# Shaping a minibinder against an RND transporter

A methionine on a β-strand lies in the middle of this site, offering a flexible, greasy side chain beside backbone groups available for hydrogen bonding. The target is an RND transporter from Burkholderiales, and the binder is a helical protein of 85 residues.

Target sequence: MKKLLTALSATLLAAAAFAQAALPAVEGEVRKIDTDAKKITLEHGDIPNLEMTGMTMVFRVKDPELLSKVKPGDKVRFTADKVDGALTVLSIEPEPAS

Starting binder: SLEEAVEEVLSYFPEALLEGDRRERFSFLRDNLENLAEQFRGSKNKRDIKRVARRVLRDLRDEGFITAAQFRELNRKYLGGSDDQ

Modelled complex:
Amino acid sequence: MKKLLTALSATLLAAAAFAQAALPAVEGEVRKIDTDAKKITLEHGDIPNLEMTGMTMVFRVKDPELLSKVKPGDKVRFTADKVDGALTVLSIEPEPAS
Amino acid sequence: SLEEAVEEVLSYFPEALLEGDRRERFSFLRDNLENLAEQFRGSKNKRDIKRVARRVLRDLRDEGFITAAQFRELNRKYLGGSDDQ
Repeated sequence: MKKLLTALSATLLAAAAFAQAALPAVEGEVRKIDTDAKKITLEHGDIPNLEMTGMTMVFRVKDPELLSKVKPGDKVRFTADKVDGALTVLSIEPEPAS
Repeated sequence: SLEEAVEEVLSYFPEALLEGDRRERFSFLRDNLENLAEQFRGSKNKRDIKRVARRVLRDLRDEGFITAAQFRELNRKYLGGSDDQ
């Protein structure tokens, strides 16, 4: 009883923390990168946390290292949210060819 | 057209007189409004494009680049005039 309740509580807490902190990964394609302005233009699929359907939008990037991982034409998976009133990419990775 | 909305926003604020962070924030919102206008012509999801364009106009208002009256007129004139009753 105690072990089961403890395991359930720990699992539920970890799952809730992950779900609360994690944003849905979004598929997209890099259209343009502006390193000087720290902006990236993505043709993206649906972004549920922003209530957006597939379209092309400009996102800010706070961490310029993210821009070094991608180039125009790349298929990517990314997360984004509204940060300080602006659409912002929080994580981005090139999608592997597998 | 949404292109006319972009031109009208640009007429309210000469971008060259903006400085620093405000210029960058205006440029960011202007770029997104322009991208939405371009996509609108070929879009199969015009309703979604309009909804997001209205969000960008609202951000322009909240950042002080357009007035509430200007937002209402742009919204009514180009986007169908919902949400500001």

Every structure and verdict here comes from computation, with no affinity measured. Each variant is built on the best design so far, the incumbent, and compared with it.

## The central strand and its flanks

At the outset, binder helix 2 lies along target Thr56 to Arg60, while helix 3 meets target Leu50 to Met55. Substitutions always refer to the binder.

The first variant, Asp21Glu, Leu36Phe and Asp48Glu, is predicted to be severely damaging. Phe36 still rests on target Met57, but Glu48 loses the hydrogen bond to target Thr53, and binder Asn32 and Ile49 slip off their methionine partners. The bulkier ring may disturb the fit.

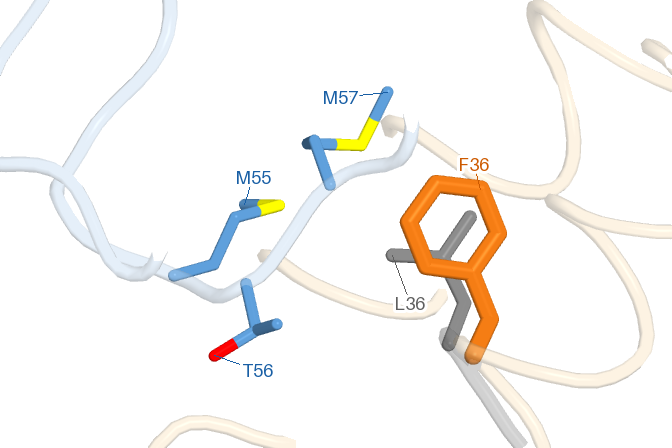
Leu36Phe beside target Met55, Thr56 and Met57, with the old side chain gray, the new one orange and target residues blue. In every panel, a dashed line is a polar contact in that particular model; a bond that most other predictions lack is treated as absent in the text.

Combining Asp21Gln, Arg25Lys, Asp48Ile and Ile49Lys is also predicted to be very damaging. Lys25 gives up arginine's salt bridge and backbone hydrogen bond to target Asp84, and charged Lys49 abandons target Met55. Polar and nonpolar contacts vanish together, so the blame cannot be divided.

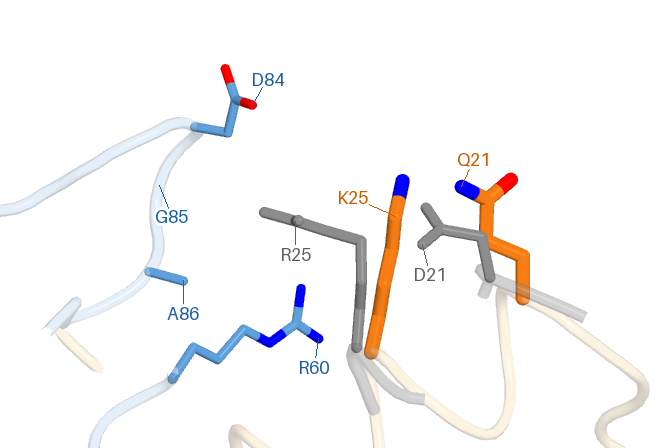
Arg25Lys and Asp21Gln near target Arg60 and Asp84.

Asn35Thr, Asp48Arg and Val52Ile are predicted to be tolerated, without displacing the incumbent. Arg48 trades the bond to target Thr53 for one to the Gly54 backbone. Ile52 reaches target Met52 as well as Met55 and Met57, perhaps offsetting packing lost by binder Ile49.

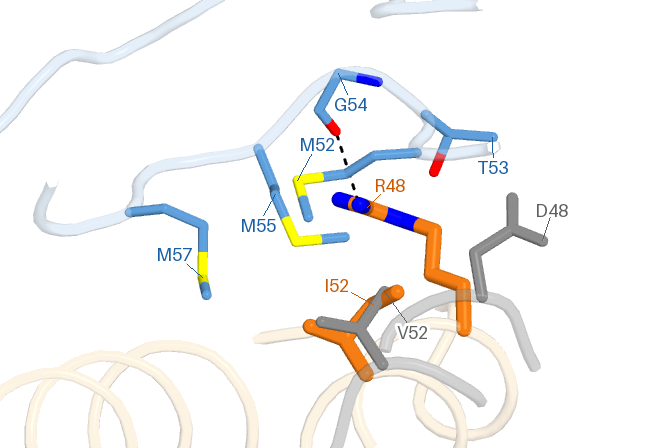
Val52Ile and Asp48Arg with target Met52, Thr53, Gly54, Met55 and Met57.

The prediction for Ser27Phe, Phe28Tyr, Asp48Val and Arg55Gly is likewise neutral. Tyr28 leaves target Phe59, but its hydroxyl can now bond to the Leu87 backbone. Gly55 forfeits a bond to the backbone of target Leu50, while binder Asp21 gains a salt bridge with target Arg60. Gains and losses may cancel.

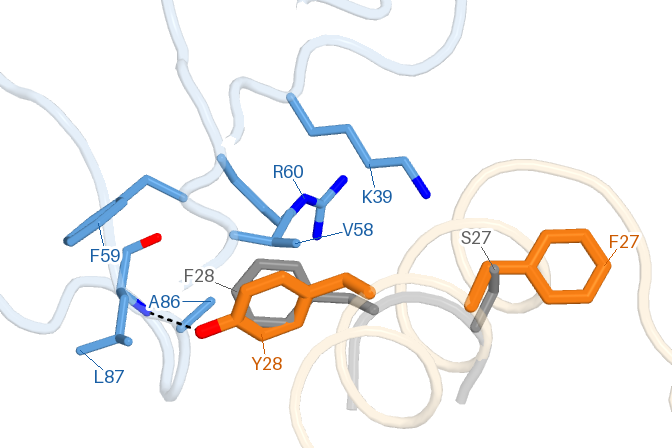
Phe28Tyr and Ser27Phe near target Lys39, Val58, Arg60 and Leu87.

Asp21Glu, Phe28Leu, Glu34Phe and Asn35Leu are predicted to be advantageous, and all pass into a new incumbent. Where asparagine only grazed the strand, Leu35 lies against target Thr56, Met57 and Val58, plausibly burying more nonpolar surface. Leu28 covers less than the ring did but keeps target Val58 and Phe59, and binder Ser27 gains a hydrogen bond to target Lys39. Positions 21 and 34 make no lasting contact.

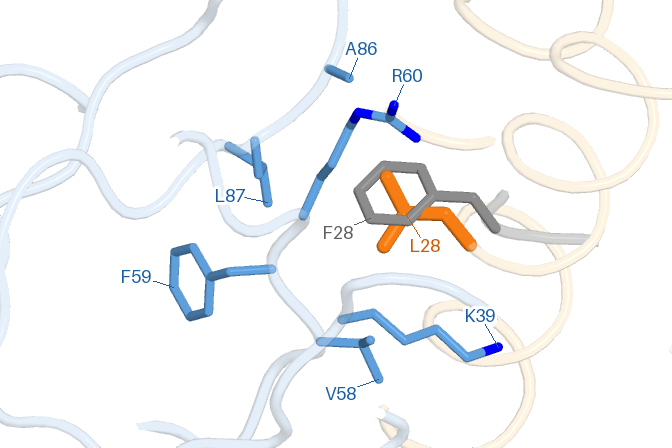
Phe28Leu against target Val58 and Phe59, with Arg60, Ala86 and Leu87 nearby.

## The Thr53 loop and the charged rim

Leu10Arg, Leu17Arg, Asp48Glu and Val52Ile are predicted to be tolerated, leaving the incumbent in place. Neither arginine engages the target, and Glu48 and Ile52 reproduce their predecessors' contacts. Asp48Glu is therefore not harmful in every setting.

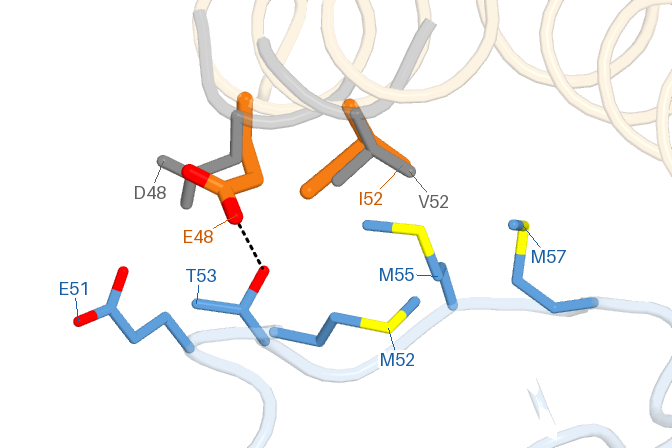
Val52Ile and Asp48Glu beside target Met52, Thr53, Met55 and Met57.

With Glu24Ser, Arg25Lys and Asp48Ser, the prediction again barely moves. Ser24 hydrogen-bonds to target Arg60, which also pairs with binder Glu21, and Lys25 keeps the bond to the backbone of target Asp84. Ser48 loses its hold on target Thr53. These rim contacts seem exchangeable.

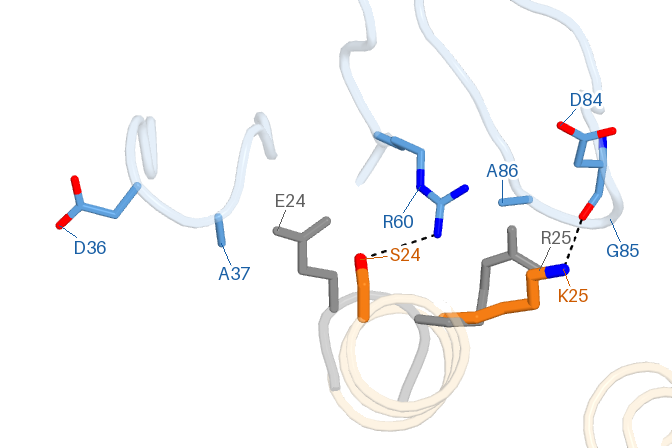
Arg25Lys and Glu24Ser near target Arg60, Asp84 and Ala86.

Together, Arg30Ala, Asp31His, Leu35Thr and Leu36Phe are predicted to be damaging. Ala30 removes a positive charge near target Lys39, but His31 sacrifices the salt bridge to that lysine. Shorter Thr35 keeps only target Thr56, and Phe36 finds no partner beyond Met57. Reduced coverage of the strand is a likely cost.

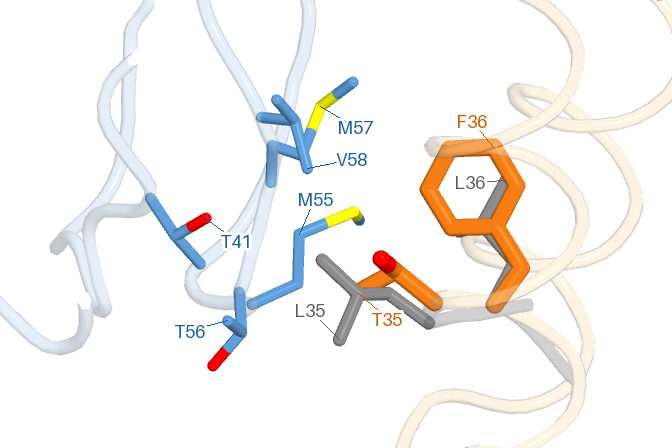
Leu35Thr and Leu36Phe over target Thr56, Met57 and Val58.

Val6Ile, Phe40Leu and Asp48Gly are predicted to be advantageous and are carried forward. Positions 6 and 40 have no steady target contact, so any effect of theirs is probably indirect. Gly48 surrenders aspartate's hydrogen bond to target Thr53, but binder Asn45 now bonds to both Thr53 and the Gly54 backbone. Removing a side chain may let a neighbor approach.

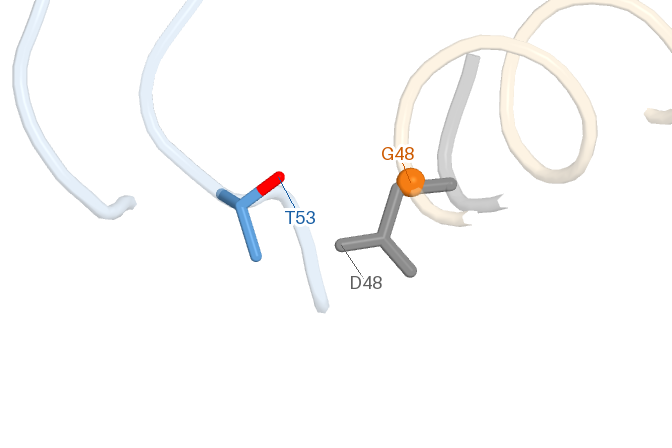
Asp48Gly next to target Thr53.

## The strand backbone and the methionine patch

For Asp31Glu, Asn32Val, Gln39His and Gly48Lys, the predicted effect is severely damaging. No reliable complex emerges, so the new contacts are unknown. In the incumbent, binder Asn32 and Gln39 hydrogen-bond to the backbone of target Val58 and Thr56. Valine's side chain cannot do this, and histidine differs from glutamine in reach and shape.

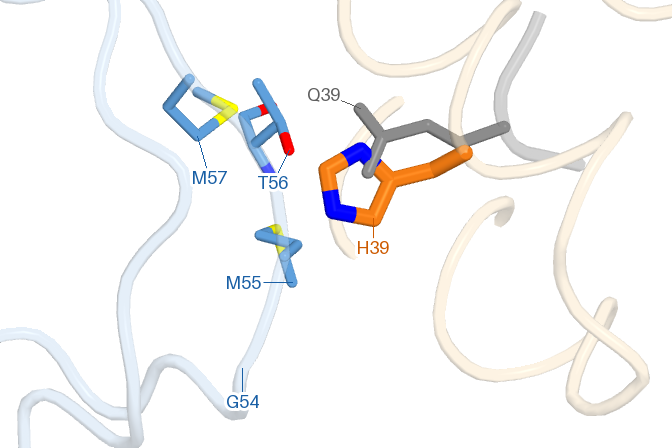
Gln39His near target Met55, Thr56 and Met57, with the variant laid onto the earlier design's pose.

Leu35Gln, Val52Met and Arg55Tyr are predicted to be damaging. Polar Gln35 retains target Thr56 but loses Met57, and Tyr55 drops the bond to the backbone of target Leu50. The binder's new methionine touches the same target methionines that valine did, apparently offering little compensation.

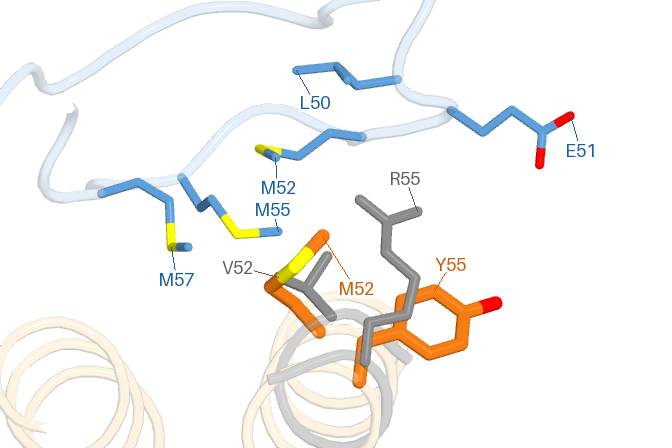
Val52Met and Arg55Tyr facing target Leu50, Met52, Met55 and Met57.

Heavy damage is predicted for Asn32Tyr, Gln39Lys and Arg55Glu. Once more the binder has no dependable placement, and once more both amides that bonded to the strand have been replaced. That suggests they set the helix's position, although neither is tested alone.

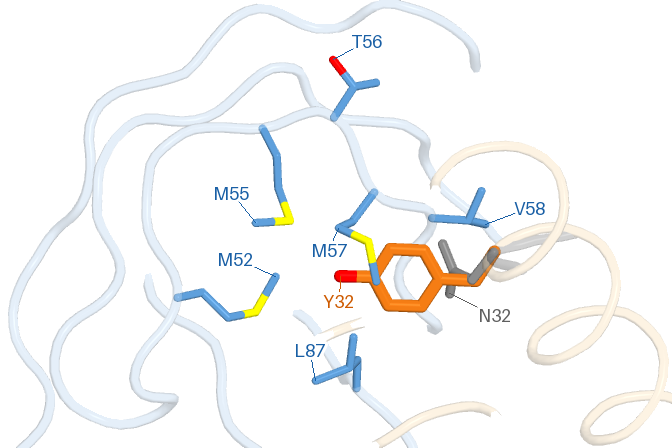
Asn32Tyr near target Met57, Val58 and Leu87, with the variant superimposed on the earlier design's pose.

Asn32Asp, Leu35Thr, Gly48Glu and Val52Ile are predicted to be damaging. Asp32 preserves the bond to the backbone of target Val58, though it brings charge to a nonpolar surface. Glu48 leans on target Thr53, and Ile52 keeps valine's partners. Thr35 lets go of target Met57 and binder Leu28 leaves target Phe59, so thinner packing may contribute.

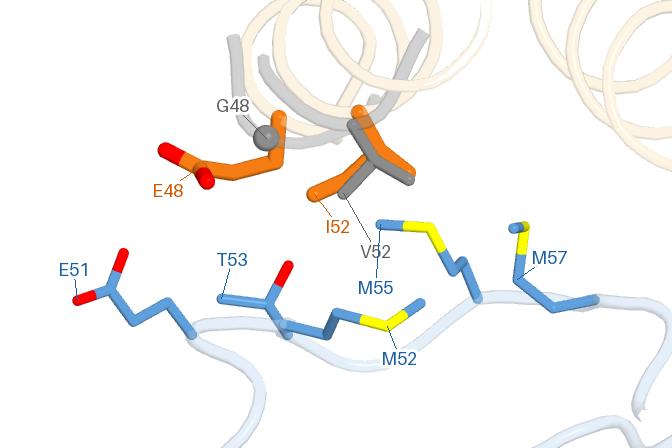
Val52Ile and Gly48Glu beside target Met52, Thr53, Met55 and Met57.

## Around Val58 and Phe59

The variant with Leu28Tyr, Asp31Val, Leu35Lys and Arg55Ala is predicted to be damaging. Tyr28 shifts from target Lys39, Val58 and Phe59 toward Arg60, Ala86 and Leu87. Val31 touches target Val58 but cannot form a salt bridge, Lys35 only brushes target Thr56, and Ala55 loses the bond to target Leu50. Tyrosine was tolerated earlier, so the accompanying losses may matter more.

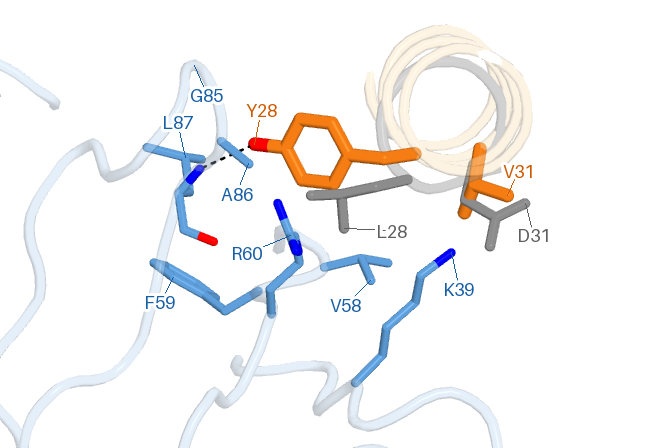
Leu28Tyr and Asp31Val among target Lys39, Val58, Phe59, Arg60 and Leu87.

A damaging result is also predicted for Glu21Asp, Leu28Phe, Leu35Ser and Asn75Asp. Shorter Asp21 loses a salt bridge to target Arg60, and position 75 stays clear of the target. Phe28 regains its broad footprint, while Ser35 exchanges packing on target Thr56 and Met57 for a backbone hydrogen bond. That bond appears a poor replacement for leucine.

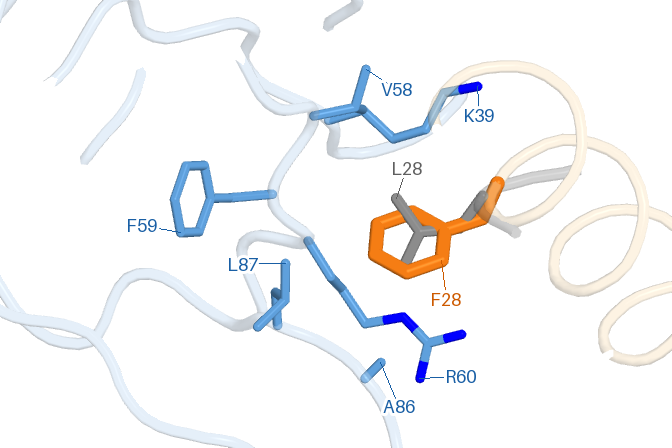
Leu28Phe against target Val58, Phe59, Arg60, Ala86 and Leu87.

Glu21Ile, Leu28Phe, Leu36Gln and Asp59Glu are predicted to be strongly damaging. Phe28 keeps leucine's partners, but Ile21 and Glu59 lose salt bridges to target Arg60 and Lys82, respectively. Gln36 leaves target Met57 to bond with the Thr56 backbone, again swapping nonpolar contact for polar.

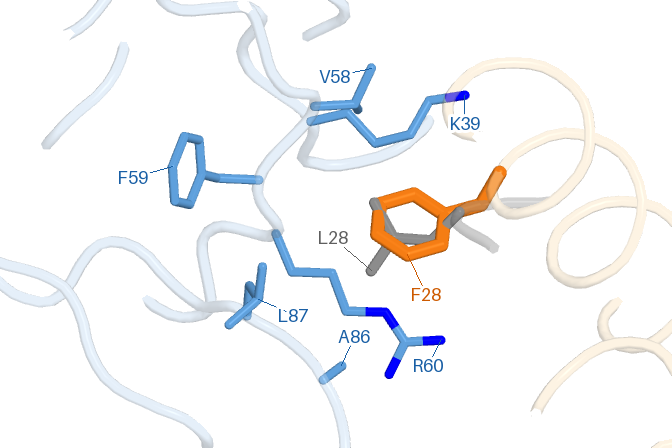
Leu28Phe beside target Lys39, Val58, Phe59 and Arg60.

## The Met55 side and the strand's edges

Tyr12Gln, Gly48Pro, Val52Ala and Gln85Asp are predicted to be advantageous, giving a new incumbent. Ala52 keeps only Met55 among the target methionines, Pro48 skims the target as glycine did, and binder Asn45 loses its hydrogen bonds. Positions 12 and 85 lie off the interface. The contacts do not explain the gain, though proline might stiffen the beginning of helix 3.

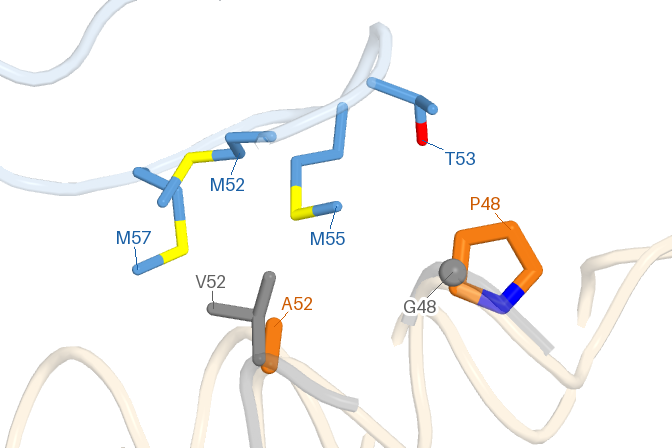
Val52Ala and Gly48Pro near target Met52, Thr53, Met55 and Met57.

Glu21Leu, Leu28Gln, Gln39Ile and Ala52Glu are predicted to be highly damaging. Leu21 merely grazes target Arg60. Gln28 gains backbone bonds to target Val58 and Leu87 but loses leucine's packing, and Ile39 cannot hydrogen-bond to target Thr56. Glu52 puts a carboxylate among the target methionines, where shedding its water is probably costly.

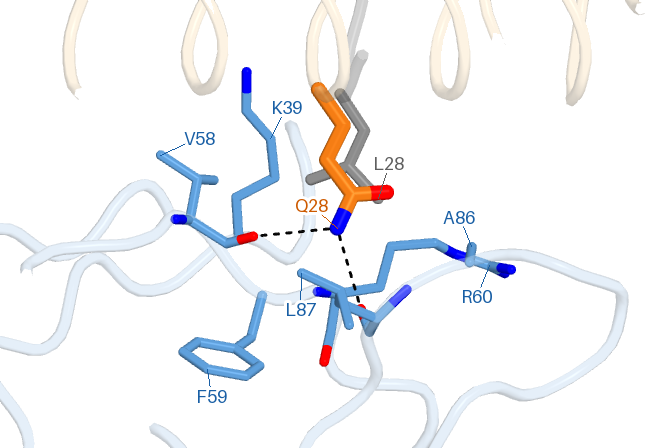
Leu28Gln near target Val58, Phe59, Arg60 and Leu87.

## What the site asks of a binder

The best design overall carries Val6Ile, Tyr12Gln, Asp21Glu, Phe28Leu, Glu34Phe, Asn35Leu, Phe40Leu, Asp48Pro, Val52Ala and Gln85Asp. It is predicted to be far better than the start, with a confidently modelled interface.

Final binder: SLEEAIEEVLSQFPEALLEGERRERFSLLRDNLFLLAEQLRGSKNKRPIKRAARRVLRDLRDEGFITAAQFRELNRKYLGGSDDD

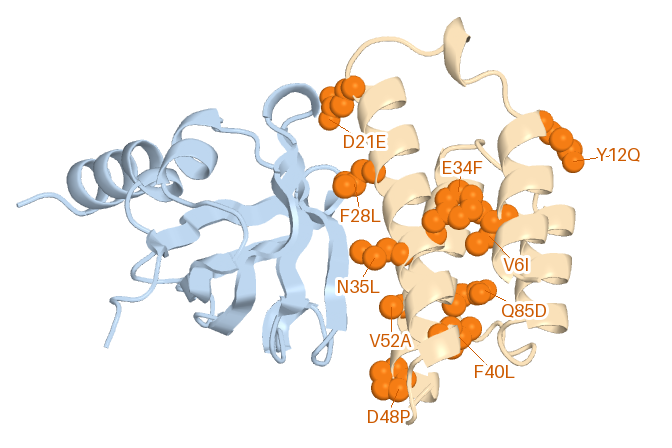
The final complex, with the target pale blue, the binder pale orange and side chains that differ from the start as orange spheres.

Because substitutions came in groups, the lessons for each position are inferences. The predictions favor leucines at binder positions 28, 35 and 36, covering the target strand from Thr56 to Phe59, with Asn32 and Gln39 hydrogen-bonding to its backbone. On helix 3, they favor Ile49 and a small nonpolar residue at 52 against target Met55, and glycine or proline at 48.

Around this core, the favored design pairs binder Asp31 with target Lys39, binder Asp59 with target Lys82, and binder Arg55 with target Glu51, although Arg55 is dispensable in one variant. The predictions argue against polar replacements for the leucines, a ring at 36, charges at 49 or 52 facing the methionines, and the loss of the side chains that bond to the strand's backbone.